# A nanobody against an AlpA family regulator

The target is a bacterial transcriptional regulator of the AlpA family.

Target sequence: MTDTFLRLPKVKQRTGFGRSQIYLLIKQGKFPKQIHIGPNSVAWLDSEVSEWMKERIRLSRNNDTLGQG

Starting nanobody: EVQLVESGGGLVQPGRSLTLSCAASGFDVRKRLVGWYRQAPGKQRELVAAIYFSNINYADSVKGRFTISRDNAKNSIYLQMNSLRPEDTALYYCARIDILDPDDKPDVWGQGTQVTVSS

In silico complex, binder last:
Amino acid sequence: MTDTFLRLPKVKQRTGFGRSQIYLLIKQGKFPKQIHIGPNSVAWLDSEVSEWMKERIRLSRNNDTLGQG
Amino acid sequence: EVQLVESGGGLVQPGRSLTLSCAASGFDVRKRLVGWYRQAPGKQRELVAAIYFSNINYADSVKGRFTISRDNAKNSIYLQMNSLRPEDTALYYCARIDILDPDDKPDVWGQGTQVTVSS
């Protein structure tokens, strides 16, 4: 299946995080890094942002210690 | 069962290279934060390198000498260690890191593979 480039406004909308939070997480190695799609243009892969969101959900539910899925 | 199995450690002379391997089972290395830690004698474990999707980070002490990589077909990660120094001597662990843990604590550890850099 195909993937989609997401620009920062869409990434903010999908994740609920602001610009500085997203870039902080990238610096910490805890968020997918942007791809340079042109000299002054960056994007994120939709598939990577989606998998990141699934991992956050799963880990949050595992931290409740009951294994709830 | 989630497991990480390291290999490739050994005794090498300073300036030489080694490649460590870590085979993962029970999860997809493409989708989790995974990396290499090391523990030198008398020291705490420290993060050496980590990979998360396309995001790669290194400890300052190894930048330019070590390269982490991933082979998706083999569900494995690697650490290519070049220009090895005596201070790189340590037990090296593969780990999966919990991105929600406030202390960045790994939730899965391998058993470790020894790297000794000595004349």

The site has two parts: target residues Ile26 to Lys33, where a helix runs into a loop, and a helical face from Glu48 to Ser60. The nanobody meets them with its three binding loops, CDR1 to CDR3. Numbering is sequential along each chain and follows no antibody scheme.

Every structure and binding outcome here is computed, not measured. Each trial applies mutations to the incumbent, the best design so far, and is compared with it.

## CDR2 and its neighbors at the target loop

Trial 1 is F53L+S54A. Binder Phe53 rests against target Pro32, Glu48 and Glu51, while Ser54 grazes target Lys33 and Glu48. Predicted binding is far weaker, and no reliable pose emerges. Leucine may cover too little of the ring's footprint, though the mutations cannot be separated.

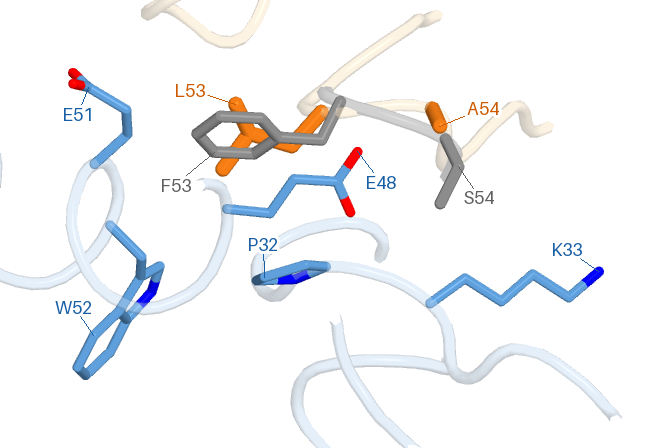
F53L+S54A near target Pro32, Glu48 and Glu51, with old side chains gray, new ones orange and target residues blue. Throughout, dashed lines are the polar contacts of just the one model drawn; the text follows the consensus of the predictions, so the two can differ.

Trial 2 is L33M+Y52S+S54G+N55V. Binder Tyr52 lies against target Lys30, Phe31 and Trp52 and hydrogen-bonds to Glu55. Binder Asn55 bonds to the target backbone at Ile26 and Phe31, while binder Leu33 and Ser54 are peripheral. The calculation strongly disfavors the variant and cannot place it confidently. Losing both a ring and a backbone-binding amide is a plausible cause.

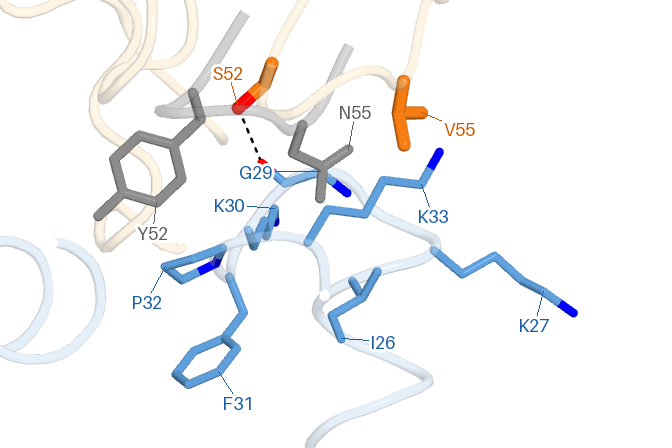
Y52S+N55V near target Ile26, Lys30 and Phe31.

Trial 3, L33Q+Y52H+D98P+L100W, again changes Leu33 and Tyr52, along with Asp98, which touches target Leu59, and Leu100, which touches target Arg56, Leu59 and Ser60. This is expected to be a much weaker binder. With no dependable pose, contacts cannot identify the cause.

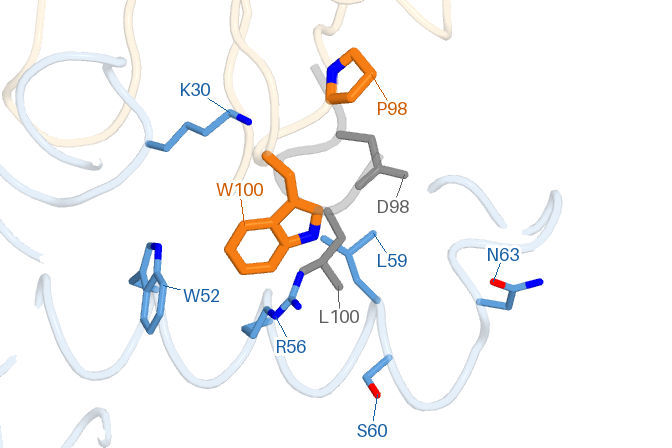
D98P+L100W near target Arg56, Leu59 and Ser60.

## The charged rim

Trial 4 is R32K+S54G. Binder Arg32 forms a salt bridge with target Glu55, close to the like-charged target Arg58, and Ser54 sits at the edge of the interface. Predicted binding is stronger, and the variant becomes the incumbent. Lys32 keeps both charged neighbors. Binder Phe53 gains a backbone-to-backbone hydrogen bond with target Lys33, while Tyr52 loses its bond to target Glu55. Glycine may let CDR2 settle differently, but either mutation could be responsible.

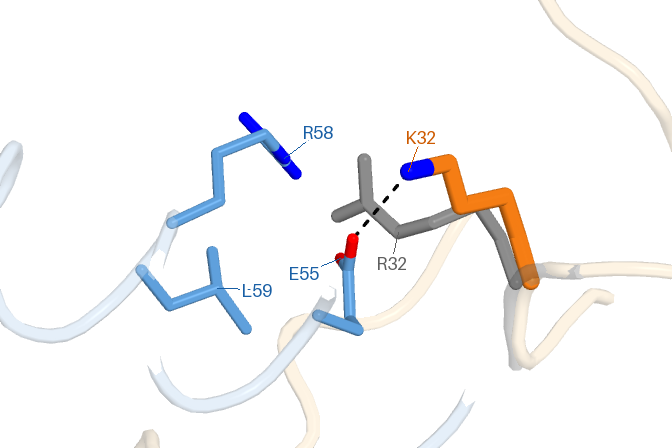
R32K beside target Glu55 and Arg58.

Trial 5, D98N+D104N, neutralizes two binder aspartates, the first against target Leu59 and the second in a salt bridge with target Lys30. The calculation favors the pair, and both are kept. Asn98 retains the leucine contact, and Asn104 hydrogen-bonds to the lysine. Amides may make these contacts at a lower cost in shed water than carboxylates do.

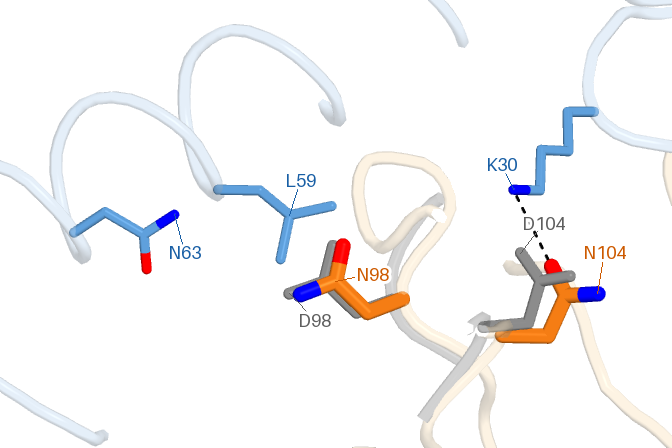
D98N+D104N with target Lys30 and Leu59.

Trial 6 is V29S+R30S+G54S+P106A. Gly54 brushes target Lys33, and the other three residues make no lasting contact. This is expected to be a stronger binder, and all four mutations carry forward. The new residues add no contacts, and the Phe53 backbone bond disappears, so the interface does not explain the gain.

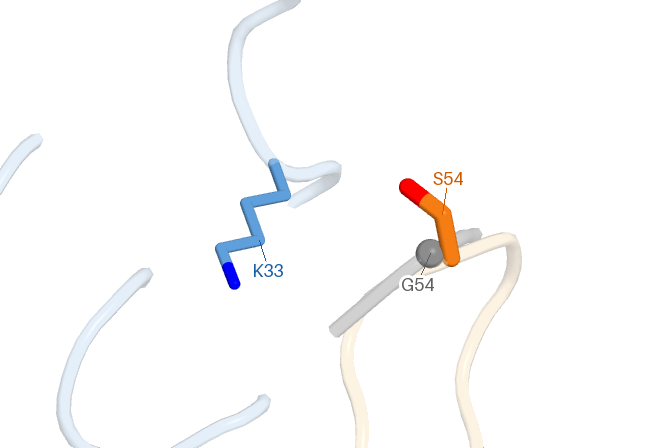
G54S beside target Lys33.

## Packing between the target loop and helix

Trial 7 is Y52L+S54D+I99F+L100D. Tyr52 contacts target Lys30, Phe31 and Trp52, binder Ser54 is peripheral, and Ile99 and Leu100 together cover target Glu55, Arg56 and Leu59. Predicted binding is much weaker. Leu52 misses the tryptophan, although Phe99 reaches it and spreads widely. That extra contact may not repay losing the tyrosine and pressing Asp100 against target Leu59.

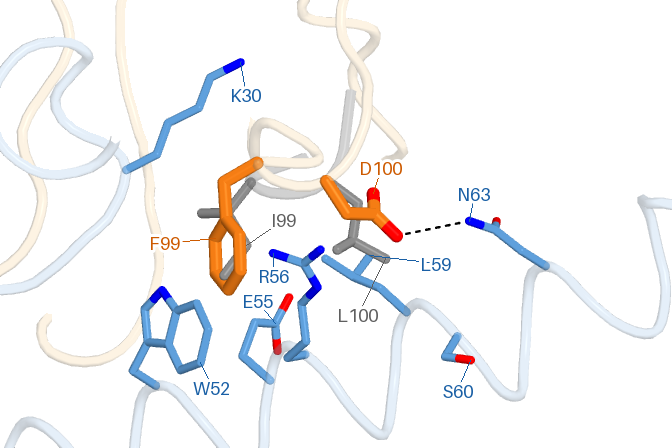
I99F+L100D near target Trp52, Arg56 and Leu59.

Trial 8 is K32G+F53S+N57D+D107S. Lys32 pairs with target Glu55, Phe53 covers target Pro32, Glu48 and Glu51, and the other two make only glancing contact. The variant is strongly disfavored by the calculation. Gly32 loses contact, Ser53 keeps only the proline, and binder Lys31 loses its salt bridge to target Glu51. New hydrogen bonds from Ser54 and a bridge from binder Arg96 to target Glu55 apparently cannot compensate.

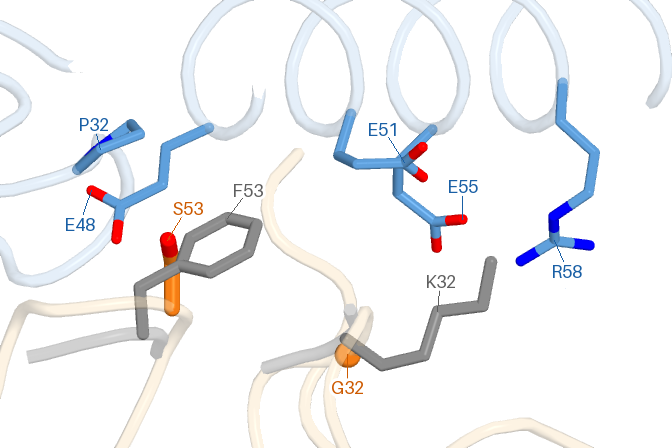
K32G+F53S near target Pro32, Glu51 and Glu55.

Trial 9, F53V+N104D, replaces the same phenylalanine and the amide bonded to target Lys30. A far weaker binder is expected. Val53 retains only target Glu48, while Asp104 restores the salt bridge. Reduced packing is a likely cause, though the returning charge may contribute.

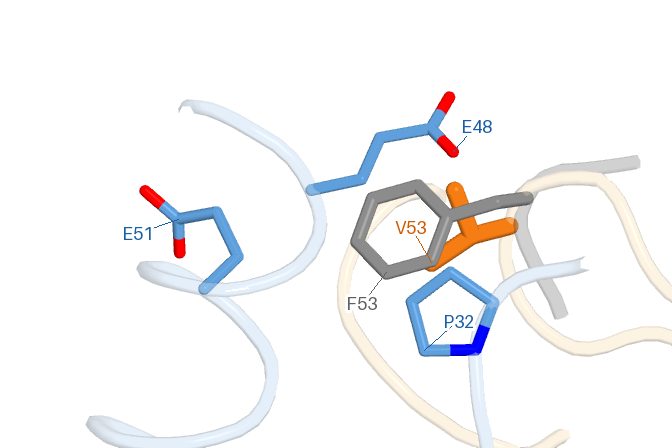
F53V with target Pro32, Glu48 and Glu51.

Trial 10, F53V+I99D, combines that valine with a replacement for Ile99, which lies on target Glu55 and Arg56. The calculation heavily disfavors it. Asp99 forms a salt bridge with target Arg56, but Val53 again holds only target Glu48, and binder Asn98 leaves target Leu59. An ion pair seems a poor exchange for nonpolar packing here.

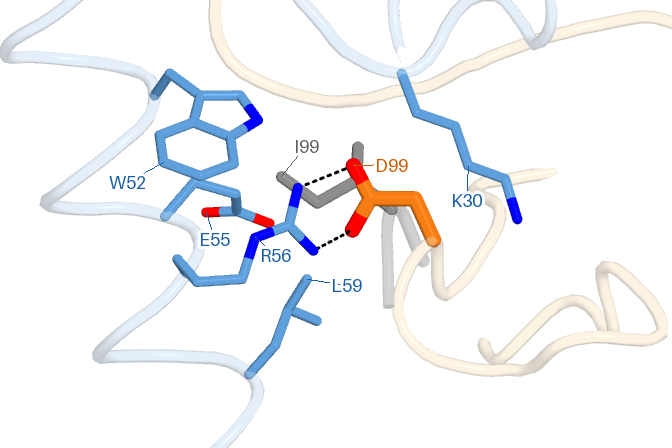
I99D near target Lys30, Arg56 and Leu59.

Trial 11 is Y52S+N55L, changing the ring against target Phe31 and Trp52 and the amide bonded to the target backbone. Predicted binding is far weaker, and the nanobody's placement is uncertain. Leucine's side chain cannot form hydrogen bonds and serine offers little surface, so the explanation may be the same as in trial 2.

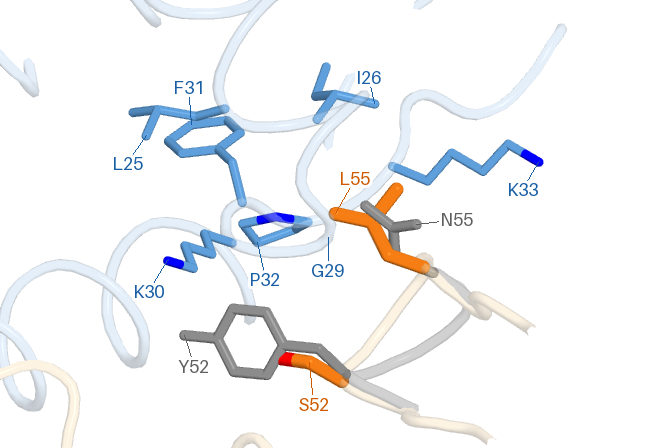
Y52S+N55L laid onto the incumbent's pose, near target Ile26, Lys30 and Phe31.

Trial 12 is K32R+Y52H. Lys32 bridges to target Glu55, and Tyr52 spans target Lys30, Phe31 and Trp52. The result is expected to be a much weaker binder. Arg32 keeps the bridge, whereas His52 bonds to the backbone of target Gly29 and misses the tryptophan. The smaller ring is a reasonable suspect, but this variant also reverses part of trial 4.

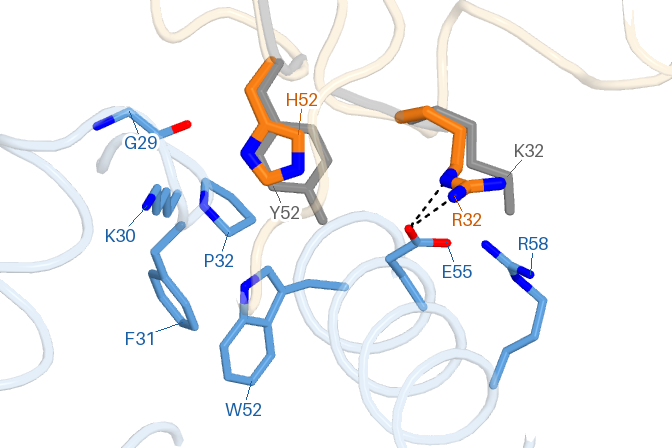
K32R+Y52H with target Gly29, Trp52 and Glu55.

## CDR1, CDR3 and the surface around target Lys30

Trial 13 is S29V+K31Y+L33Q+A106P. Lys31 forms a salt bridge with target Glu51, Leu33 skims target Gly29 and Lys30, and the others have no stable contact. Predicted binding is weaker. Tyr31 touches the glutamate without pairing charges. Gln33 hydrogen-bonds to both loop residues, but binder Asp101 loses its backbone bond to target Lys30, so the new bonds may merely displace older interactions.

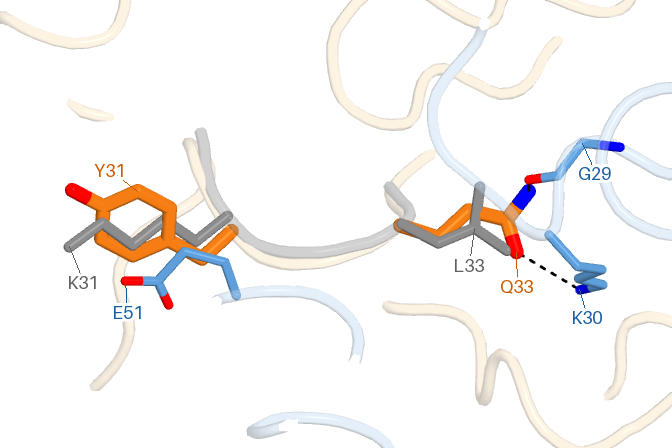
K31Y+L33Q with target Gly29, Lys30 and Glu51.

Trial 14, K31F+L33R+N98S+I99P, revisits Lys31 and Leu33 and changes Asn98, on target Leu59, and Ile99, on target Glu55 and Arg56. It is strongly disfavored by the calculation. Arg33 bonds to the target Gly29 backbone, but Phe31 makes no salt bridge, Ser98 loses contact and Pro99 touches only target Leu59. Proline may distort CDR3, though no single mutation can be blamed.

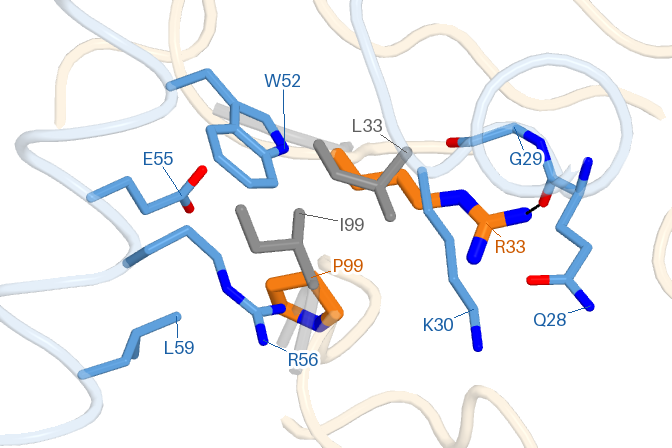
L33R+I99P near target Gly29, Glu55 and Leu59.

Trial 15 is I99D+L100W, at the aliphatic pair covering target Glu55, Arg56 and Leu59. Predicted binding is much weaker. Asp99 bridges to target Arg56 and Trp100 keeps leucine's partners, but binder Asn98 loses its packing and Asp101 its backbone bond. The added charge and bulk may shift the loop.

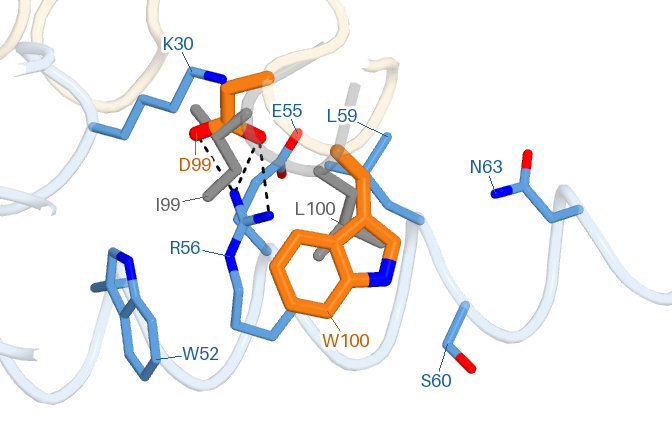
I99D+L100W near target Lys30, Arg56 and Leu59.

Trial 16 is S30R+K31Y+N98S+K105V. Lys31 pairs with target Glu51, Asn98 touches target Leu59, and the other two lack steady partners. Predicted binding is essentially unchanged, so the incumbent stays. Tyr31 gives up the salt bridge, while the Ser98 backbone bonds to target Lys30. Binder Leu33 and Ile99 close onto that lysine, and Ile99 also reaches target Trp52. Gains and losses may cancel.

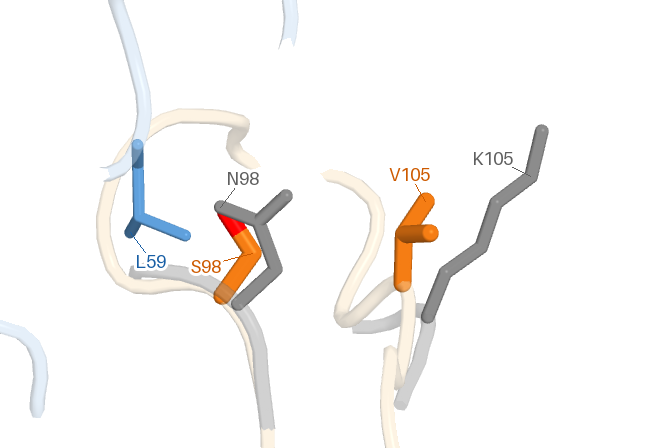
N98S+K105V with target Leu59.

Trial 17 is N57W+L100F. Asn57 lightly contacts target Lys27, Gln28 and Gly29, and Leu100 sits on target Arg56 and Leu59. The calculation disfavors this by a wide margin. Trp57 stays peripheral and Phe100 keeps the same partners, so the contacts offer little explanation.

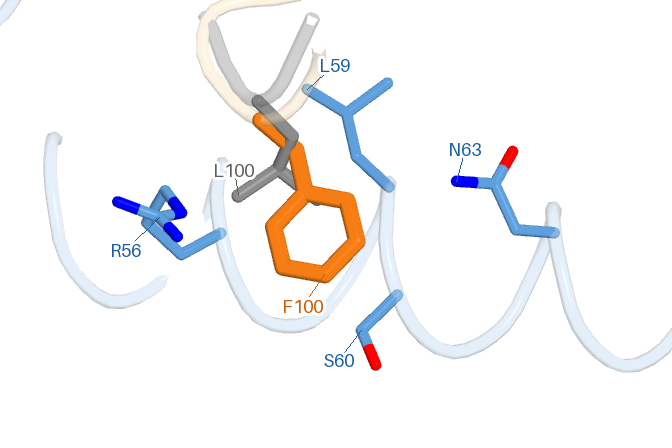
L100F beside target Arg56 and Leu59.

Trial 18 is L33G+Y52F+N55P+N104S. Leu33, Tyr52 and Asn104 all border target Lys30, while Asn55 holds the target backbone. A far weaker binder is expected, with no trustworthy pose. Proline removes the amide and constrains CDR2, which may matter more than the lost tyrosine hydroxyl, but neither change is isolated.

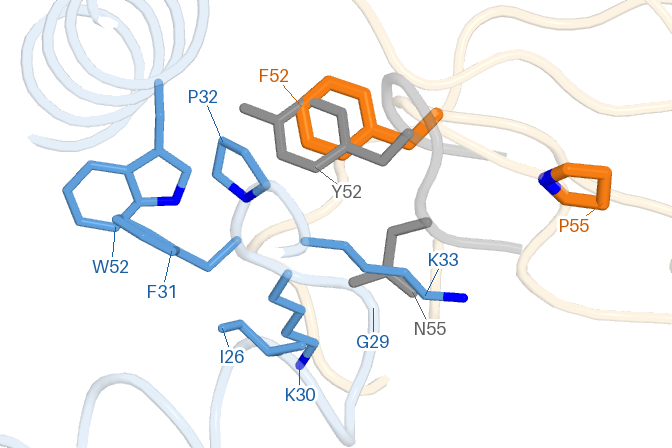
Y52F+N55P near target Ile26, Phe31 and Trp52.

Trial 19 is L33T+I99F. Leu33 grazes target Gly29 and Lys30, and Ile99 contacts target Glu55 and Arg56. Predicted binding is far weaker. Thr33 brushes only the glycine, while Phe99 gains target Lys30 and Trp52 but leaves Arg56. As in trial 7, the ring may fit poorly despite its reach, although threonine could share the cost.

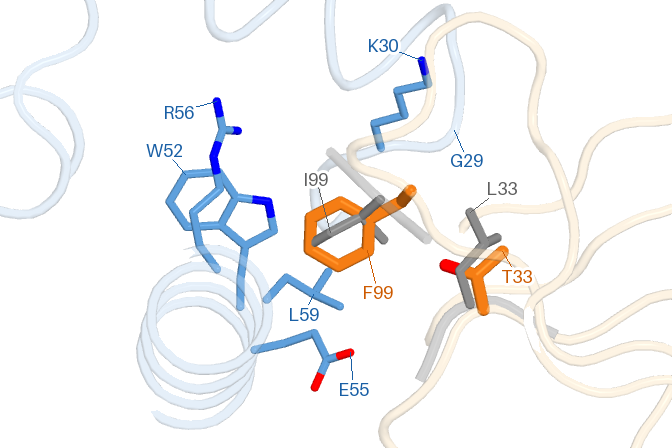
L33T+I99F near target Lys30, Trp52 and Glu55.

## The whole interface

The best design comes from trial 6 and is expected to be a far stronger binder than the starting nanobody. It carries V29S+R30S+R32K+D98N+D104N+P106A, with position 54 back at serine.

Final sequence: EVQLVESGGGLVQPGRSLTLSCAASGFDSSKKLVGWYRQAPGKQRELVAAIYFSNINYADSVKGRFTISRDNAKNSIYLQMNSLRPEDTALYYCARINILDPDNKADVWGQGTQVTVSS

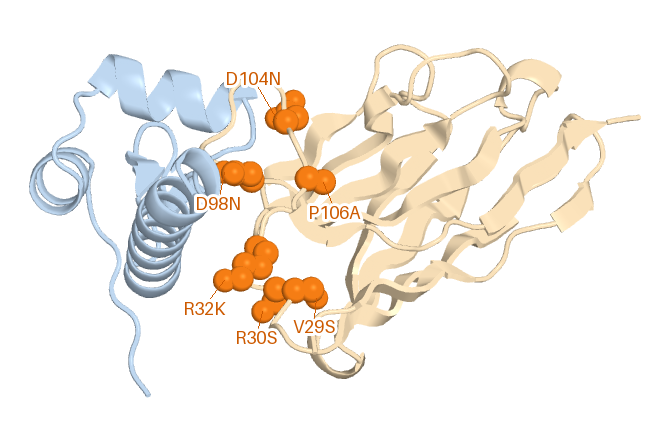
The final complex, with the target pale blue, the binder pale orange and side chains that differ from the start as orange spheres.

Because mutations always come in groups, preferences at single positions are inferences. In CDR2, the predictions favor large aromatic rings, with Tyr52 against target Lys30, Phe31 and Trp52, and Phe53 across target Pro32, Glu48 and Glu51. Beside them they favor a small amide, Asn55, that can bond to the target backbone.

In CDR3, they favor medium-sized aliphatic residues, Ile99 and Leu100, along the target helix, flanked by neutral asparagines at binder positions 98 and 104. In CDR1, Lys31 and Lys32 complement target Glu51 and Glu55, although the first bridge appears replaceable when other contacts form.

The predictions argue against shrinking the CDR2 rings, removing the Asn55 amide, or putting acidic or aromatic residues at binder positions 99 and 100. They favor keeping that core intact and adjusting the residues around it, since an added salt bridge or a wider contact does not by itself bring stronger predicted binding.